Target, the chemotaxis protein CheW from a Spirochaetota bacterium: MSQRINSATIEKEENLKQIIGFKIKDEEYGLEILKVNEVIRIKEITKLPKAPDFVKGVINLRGDVIPIIDLREKFGIPGDKYSETKRVIIVEVEGRSMGIIVDSVSHVIRIAESQIDTSPFLGGISKEYISGVIKFDERLIVLLNIDKILTTEEKIEMDKIQYSNTKN

Starting binder, an 80-residue minibinder: SLKEYVIEALKDPDLREELAEALAAQEDPKIIREILRVAFRIAKQYPALKEELLNLHLAIKRQGSKRAQNVYLDVQEEFQ

Computed backbone of the complex, before any changes:
Amino acid sequence: MSQRINSATIEKEENLKQIIGFKIKDEEYGLEILKVNEVIRIKEITKLPKAPDFVKGVINLRGDVIPIIDLREKFGIPGDKYSETKRVIIVEVEGRSMGIIVDSVSHVIRIAESQIDTSPFLGGISKEYISGVIKFDERLIVLLNIDKILTTEEKIEMDKIQYSNTKN
Amino acid sequence: SLKEYVIEALKDPDLREELAEALAAQEDPKIIREILRVAFRIAKQYPALKEELLNLHLAIKRQGSKRAQNVYLDVQEEFQ
């Protein structure tokens, strides 16, 4: 009898996703917490000559060279110049670290898979990097699949940047 | 004091990781909860520390303690 853990409680906890919310301009987005390593303030990004337009540069984070990207470029959002008050979300994509510039970071929320709307009307029409839309407290949060934000070619370019600046 | 320690742990990444390790090792959720309530009260009083509070959760996640992660989220909901 004592060996049986409450199945409903386990399924509820195991089915919940933790989502870190953030804003770019007036839109709210989310990332699965399993993809996120930390959130930092940065004073200055070291610009790289000849980097692709979506790469704003690199930072040195505890000896690691981390490429920094701006999702405004990927989403076609008009934007302001860099501000020292912006935040960078450090994520891991297929074993690679990179930073995402955002305007602000909000709370972590717990979401059941059923709360994610993946219908073609909301998520499927735009891009493969959108996993769906979450309705939370009368807000819409666009859930991103960080693994798909960069194309295979762009991931190769990010690897070159990281190798060129971290050793040899 | 506990409040002073938690303020410094939120500010200092090394102390923050040390606090996360201690929370992950704690088996009594009531103790975890009381320490995290202190952290959330500090972030409410000093909004500049809200990102550092989020980084504490990420540090707890790195330690692998689902207990401490769940308590963090429960306390976060108390303060919303």

The site lay mostly on CheW's strands, with nonpolar Ile20, Ile33, Val36, Val39 and Val108 alongside polar Gln18 and basic Arg41, Arg87 and Arg110. The binder met it chiefly through helices 4 and 5. All structures and outcomes here were predicted by a model and have not been tested experimentally.

Each candidate was made from, and compared with, the incumbent: the best design up to that point.

## Candidate 1: E51Q + L73F

E51Q + L73F ranked far worse than the starting design. Binder Glu51 had formed salt bridges with target Arg41 and Arg87, while Leu73 had rested against target Gln18, Val108 and Arg110. The model could not place the edited binder reliably, and neither edit could be blamed individually.

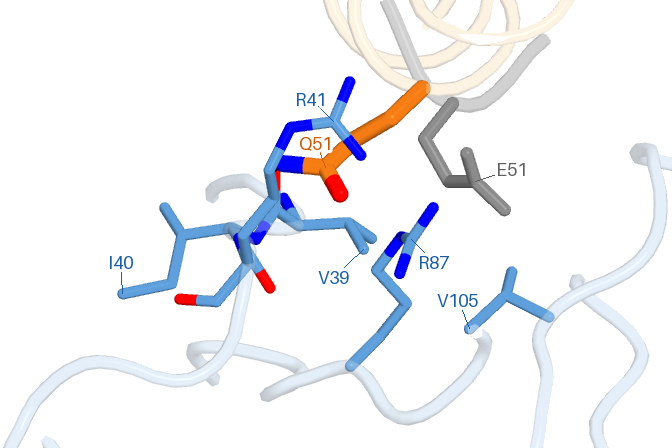
E51Q near target Val39, Arg41 and Arg87, with the old side chain gray, the new one orange and target residues blue. Here and below, any dashes link polar atoms that lie close in one sampled model; the discussion ignores those that don't recur across predictions.

## Candidate 2: K50L + E52D

K50L + E52D was a better predicted binder and became the incumbent. Binder position 50 made no consistent target contact as lysine or leucine, and shortening Glu52 to aspartate removed its salt bridge with target Arg41. The contacts did not explain the gain.

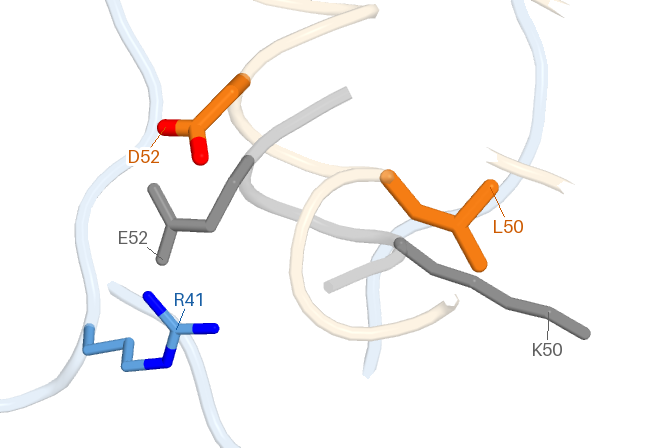
K50L + E52D with target Arg41.

## Candidate 3: E51S

E51S was predicted to boost binding and was carried forward. Serine gave up the glutamate's salt bridges, but hydrogen-bonded to target Arg87 and nestled against Val39. Binder Asp52 now paired with Arg41, and Ala48 gained a backbone hydrogen bond to Arg87, though Lys61 lost its bond to target Val36. The smaller side chain may have let its neighbors settle closer to the arginines.

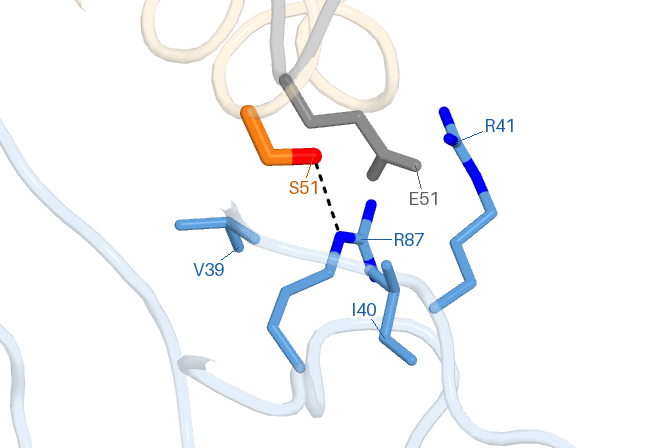
E51S beside target Val39, Arg41 and Arg87.

## Candidate 4: A22E

A22E left the ranking essentially unchanged and was not kept. Binder position 22, in helix 2, had no lasting contact with CheW in either form, which probably explained the indifference.

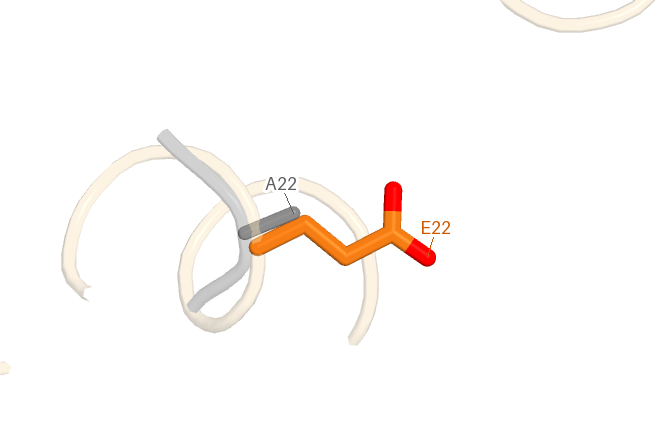
A22E, with no target residue near enough to draw.

## Candidate 5: L58S

With L58S, the binder was far less likely to bind, by the model. Its Leu58 had lain against target Ile33, Val36 and Glu38; with serine, no dependable binding arrangement emerged. A small polar side chain presumably could not cover this largely hydrophobic patch.

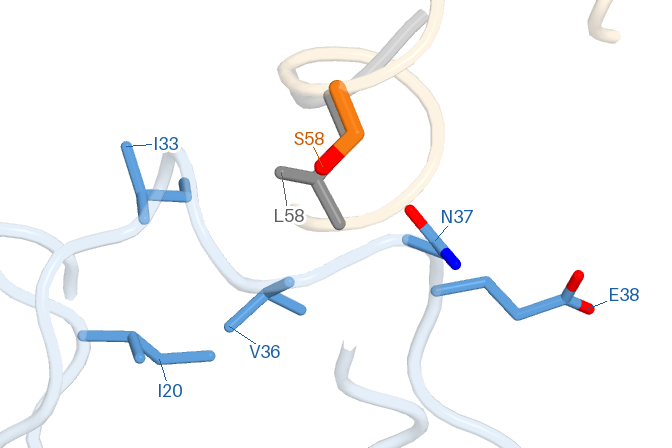
L58S facing target Ile33, Val36 and Glu38.

## Candidate 6: N55S + Q80K

N55S + Q80K was predicted to destabilize the complex severely. Binder Ser55 kept the asparagine's hydrogen bond to the backbone of target Val39, but it and Ser51 both stopped packing against that residue. Lys80 lost the glutamine's faint contact with target Phe136 and Asp137, and binder Glu77 parted from Arg110. Looser packing around Val39 was a plausible, unisolated cause.

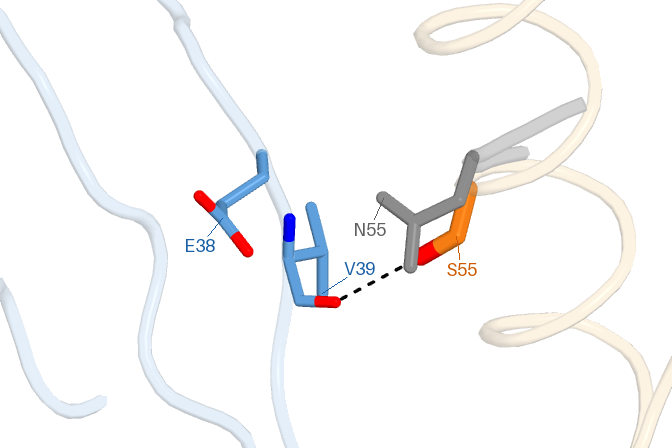
N55S next to target Glu38 and Val39.

## Candidate 7: D74A

D74A made a much poorer predicted binder. Alanine removed the salt bridge from binder Asp74 to target Arg110. Binder Glu77 also lost Arg110, and Gln69 lost its hydrogen bond to target Gln18, suggesting a wider disturbance along helix 5.

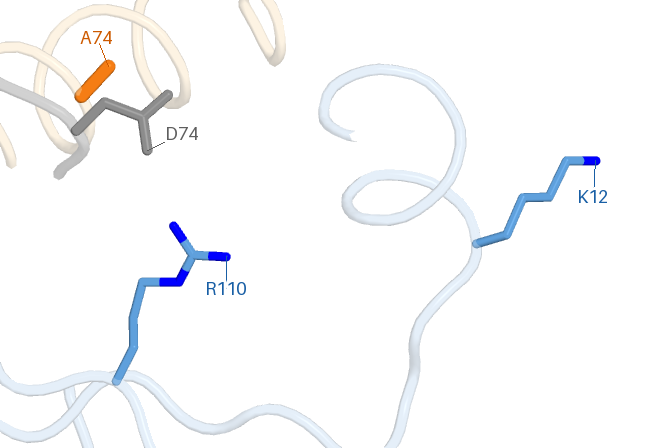
D74A with target Lys12 and Arg110.

## Candidate 8: D52E

The reversion D52E ranked worse. Binder Asp52 had formed a salt bridge with target Arg41, which the longer glutamate only grazed. Since the charge was unchanged, the shorter side chain apparently suited this position better.

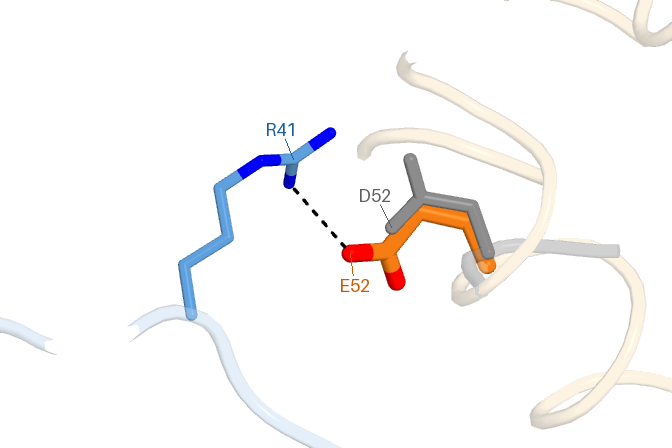
D52E opposite target Arg41.

## Candidate 9: L54M

L54M was predicted to diminish binding. Binder Leu54 had touched target Ile20; methionine also reached Val105, His107 and Val108, and binder His57 gained contact with Val108. Broader contact did not help, perhaps because a flexible methionine costs more to immobilize.

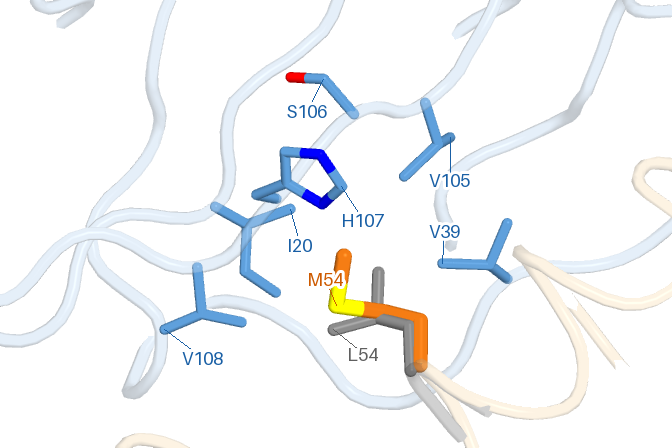
L54M among target Ile20, Val105, His107 and Val108.

## Candidate 10: A48D + L54I + K61R

A48D + L54I + K61R was more likely to bind, by the model, and took over as incumbent. Binder Asp48 kept the alanine's backbone hydrogen bonds to target Arg41 and Arg87 and added salt bridges to both. Ile54 leaned on target Val105 instead of Ile20, Arg61 lay against target Ile33 as lysine had, and His57 picked up Val108. The added charge pairing was an appealing explanation, but no edit was tested alone.

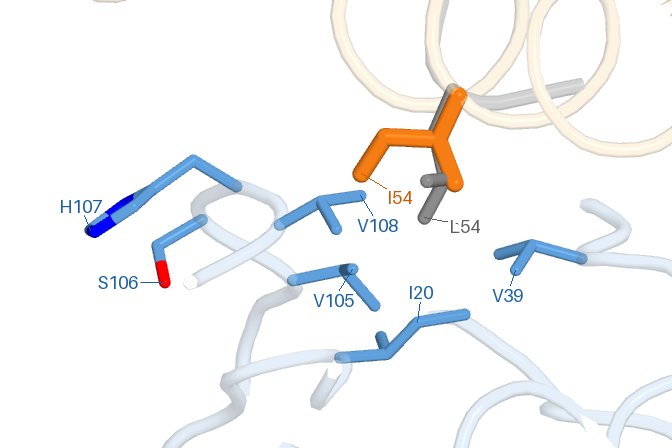
L54I near target Ile20, Val105 and Val108.

## Candidate 11: L58A + R61S + K66D

L58A + R61S + K66D ranked far below the incumbent. Binder Ala58 kept target Ile33 but lost Val36 and Glu38. Ser61 merely brushed the Ile33 region that arginine had covered, and position 66 remained out of contact. Gains elsewhere, including a salt bridge from binder Arg16 to target Glu38, did not compensate. As with L58S, shrinking position 58 probably contributed.

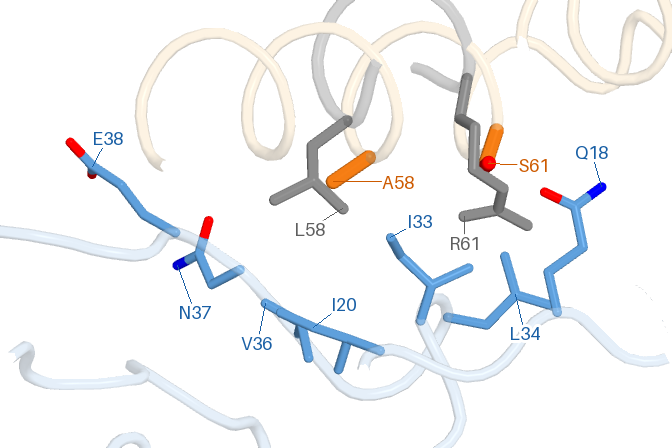
L58A + R61S across from target Ile33, Val36 and Glu38.

## Candidate 12: Q69L

Q69L gave a poorer predicted binder. Leucine could not replace binder Gln69's hydrogen bond to target Gln18 and found no stable contact. Binder His57 lost Gln18 too, Leu73 left Val108, and Asp74 left Arg110. Gln69 seemed to help organize the surrounding interface.

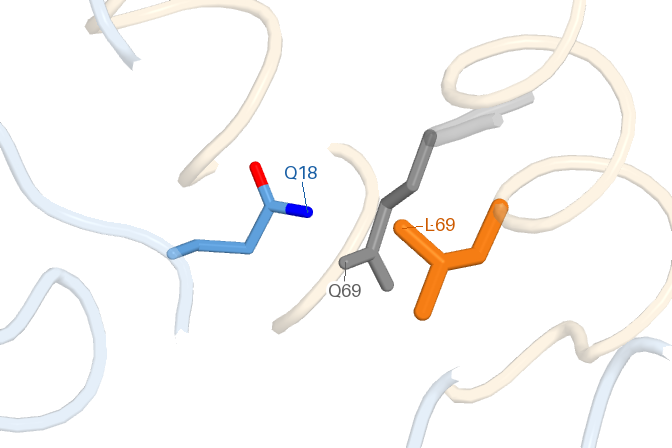
Q69L beside target Gln18.

## Candidate 13: R61Y + R62Y + L73K

The model predicted that R61Y + R62Y + L73K would sharply diminish binding. Binder position 61 shifted from target Ile33 to Leu34, and position 62 moved its hydrogen bond from the backbone of Asn37 to that of Val36. Lys73 lost the leucine's contacts with Gln18 and Val108, touching only Arg110, while the Gln69 and Asp74 interactions disappeared. A positive charge beside Arg110 may have been unfavorable, though the tyrosines could also have been responsible.

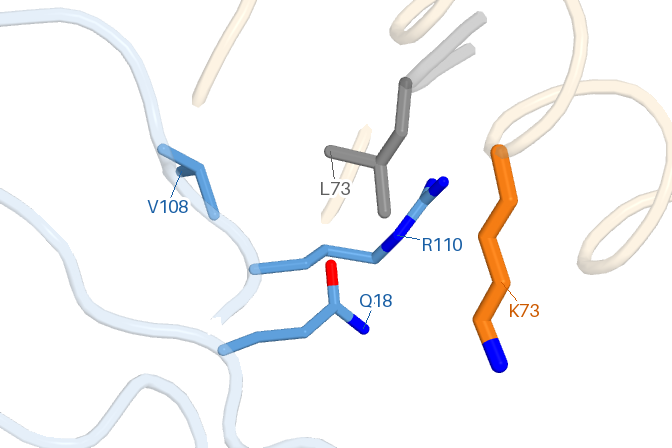
L73K with target Gln18, Val108 and Arg110.

## Candidate 14: E77Q

E77Q ranked about level with the incumbent, which stayed. Neutralizing binder Glu77 removed its salt bridge with target Arg110, so that pairing apparently contributed little.

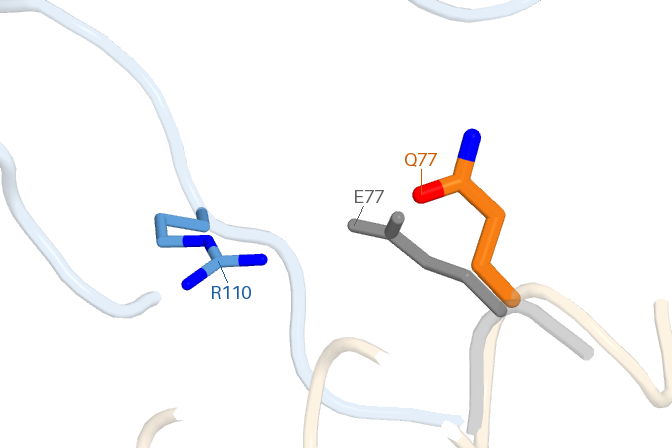
E77Q near target Arg110.

## Candidate 15: N55D + L73Y

N55D + L73Y was much less likely to bind, by the model. Binder Asp55 retained the asparagine's contacts with target Val39. Tyr73 kept the leucine's contacts and hydrogen-bonded to target Gln18, but binder His57 and Gln69 both lost their bonds to it. The hydroxyl may have competed for Gln18, or the new negative charge near target Glu38 may have been costly.

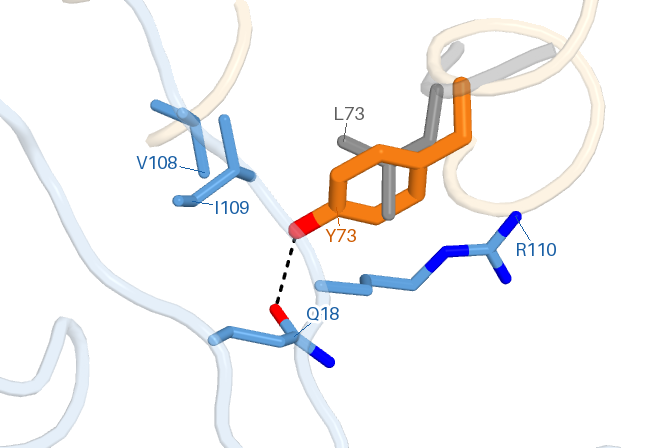
L73Y against target Gln18, Val108 and Arg110.

## Candidate 16: D52E + Q69R

D52E + Q69R ranked far worse. Binder Glu52 kept the salt bridge with target Arg41 this time. Arg69 abandoned target Gln18 for a salt bridge with Glu13, and binder Arg61 replaced His57 as a partner of Gln18. Glutamate at 52 had already been unfavorable alone, and rearranging the bonds around Gln18 probably added to the cost.

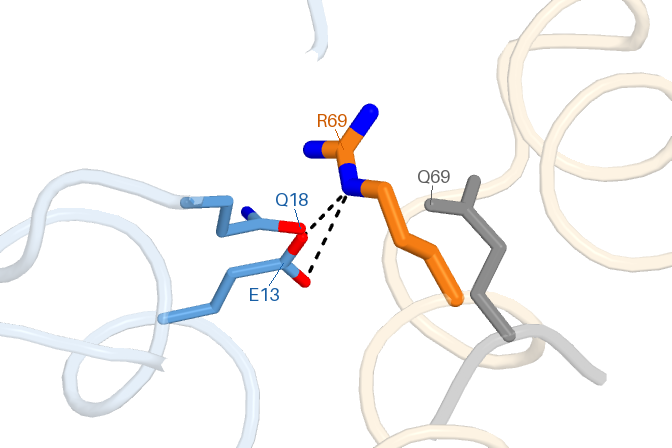
Q69R with target Glu13 and Gln18.

## Candidate 17: L73F

L73F was predicted to stabilize the complex and became the incumbent. The ring kept the leucine's contacts with target Gln18, Val108 and Arg110 and extended to Ile109. Binder Phe40 and Leu50 gained contact with target His107, and Ile54 with Ile20. Better packing seemingly outweighed the loss of the Asp74 and Glu77 salt bridges to Arg110. The same edit had fared badly in candidate 1, implicating E51Q or the earlier background.

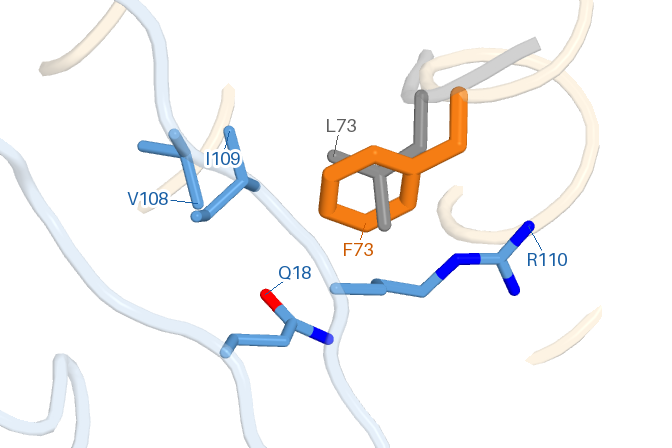
L73F against target Gln18, Val108, Ile109 and Arg110.

## The resulting design

Candidate 17 was the best overall, carrying A48D + K50L + E51S + E52D + L54I + K61R + L73F. It ranked far better than the start, and its interface was predicted with confidence.

Final sequence: SLKEYVIEALKDPDLREELAEALAAQEDPKIIREILRVAFRIAKQYPDLLSDLINLHLAIRRQGSKRAQNVYFDVQEEFQ

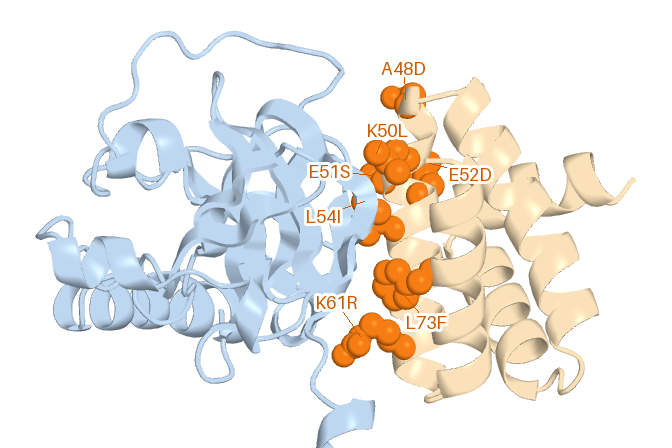
The final complex, with CheW pale blue, the binder pale orange and side chains that differ from the start as orange spheres.

## What CheW wants from a binder

The predictions favored a nonpolar core: binder Leu58 against target Ile33 and Val36, and Phe73 over Val108 and Ile109. Binder position 54 did better with leucine than methionine, and isoleucine served in the best design.

Facing target Arg41 and Arg87, they favored short side chains: serine at binder position 51, aspartate at 52 and, less certainly, aspartate at 48. Binder Gln69 and His57 supplied hydrogen bonds to target Gln18, and Asn55 held the backbone of Val39, although Asn55 was never edited alone. Asp74 was worth keeping over alanine even though its salt bridge was absent from the final complex, whereas Glu77's charge appeared dispensable.

The predictions argued against shrinking position 58, lengthening 52 or disturbing the bonds around Gln18. Lysine and tyrosine at 73 were suspect, though tried only alongside other edits. Added contacts alone did not reliably make a better predicted binder.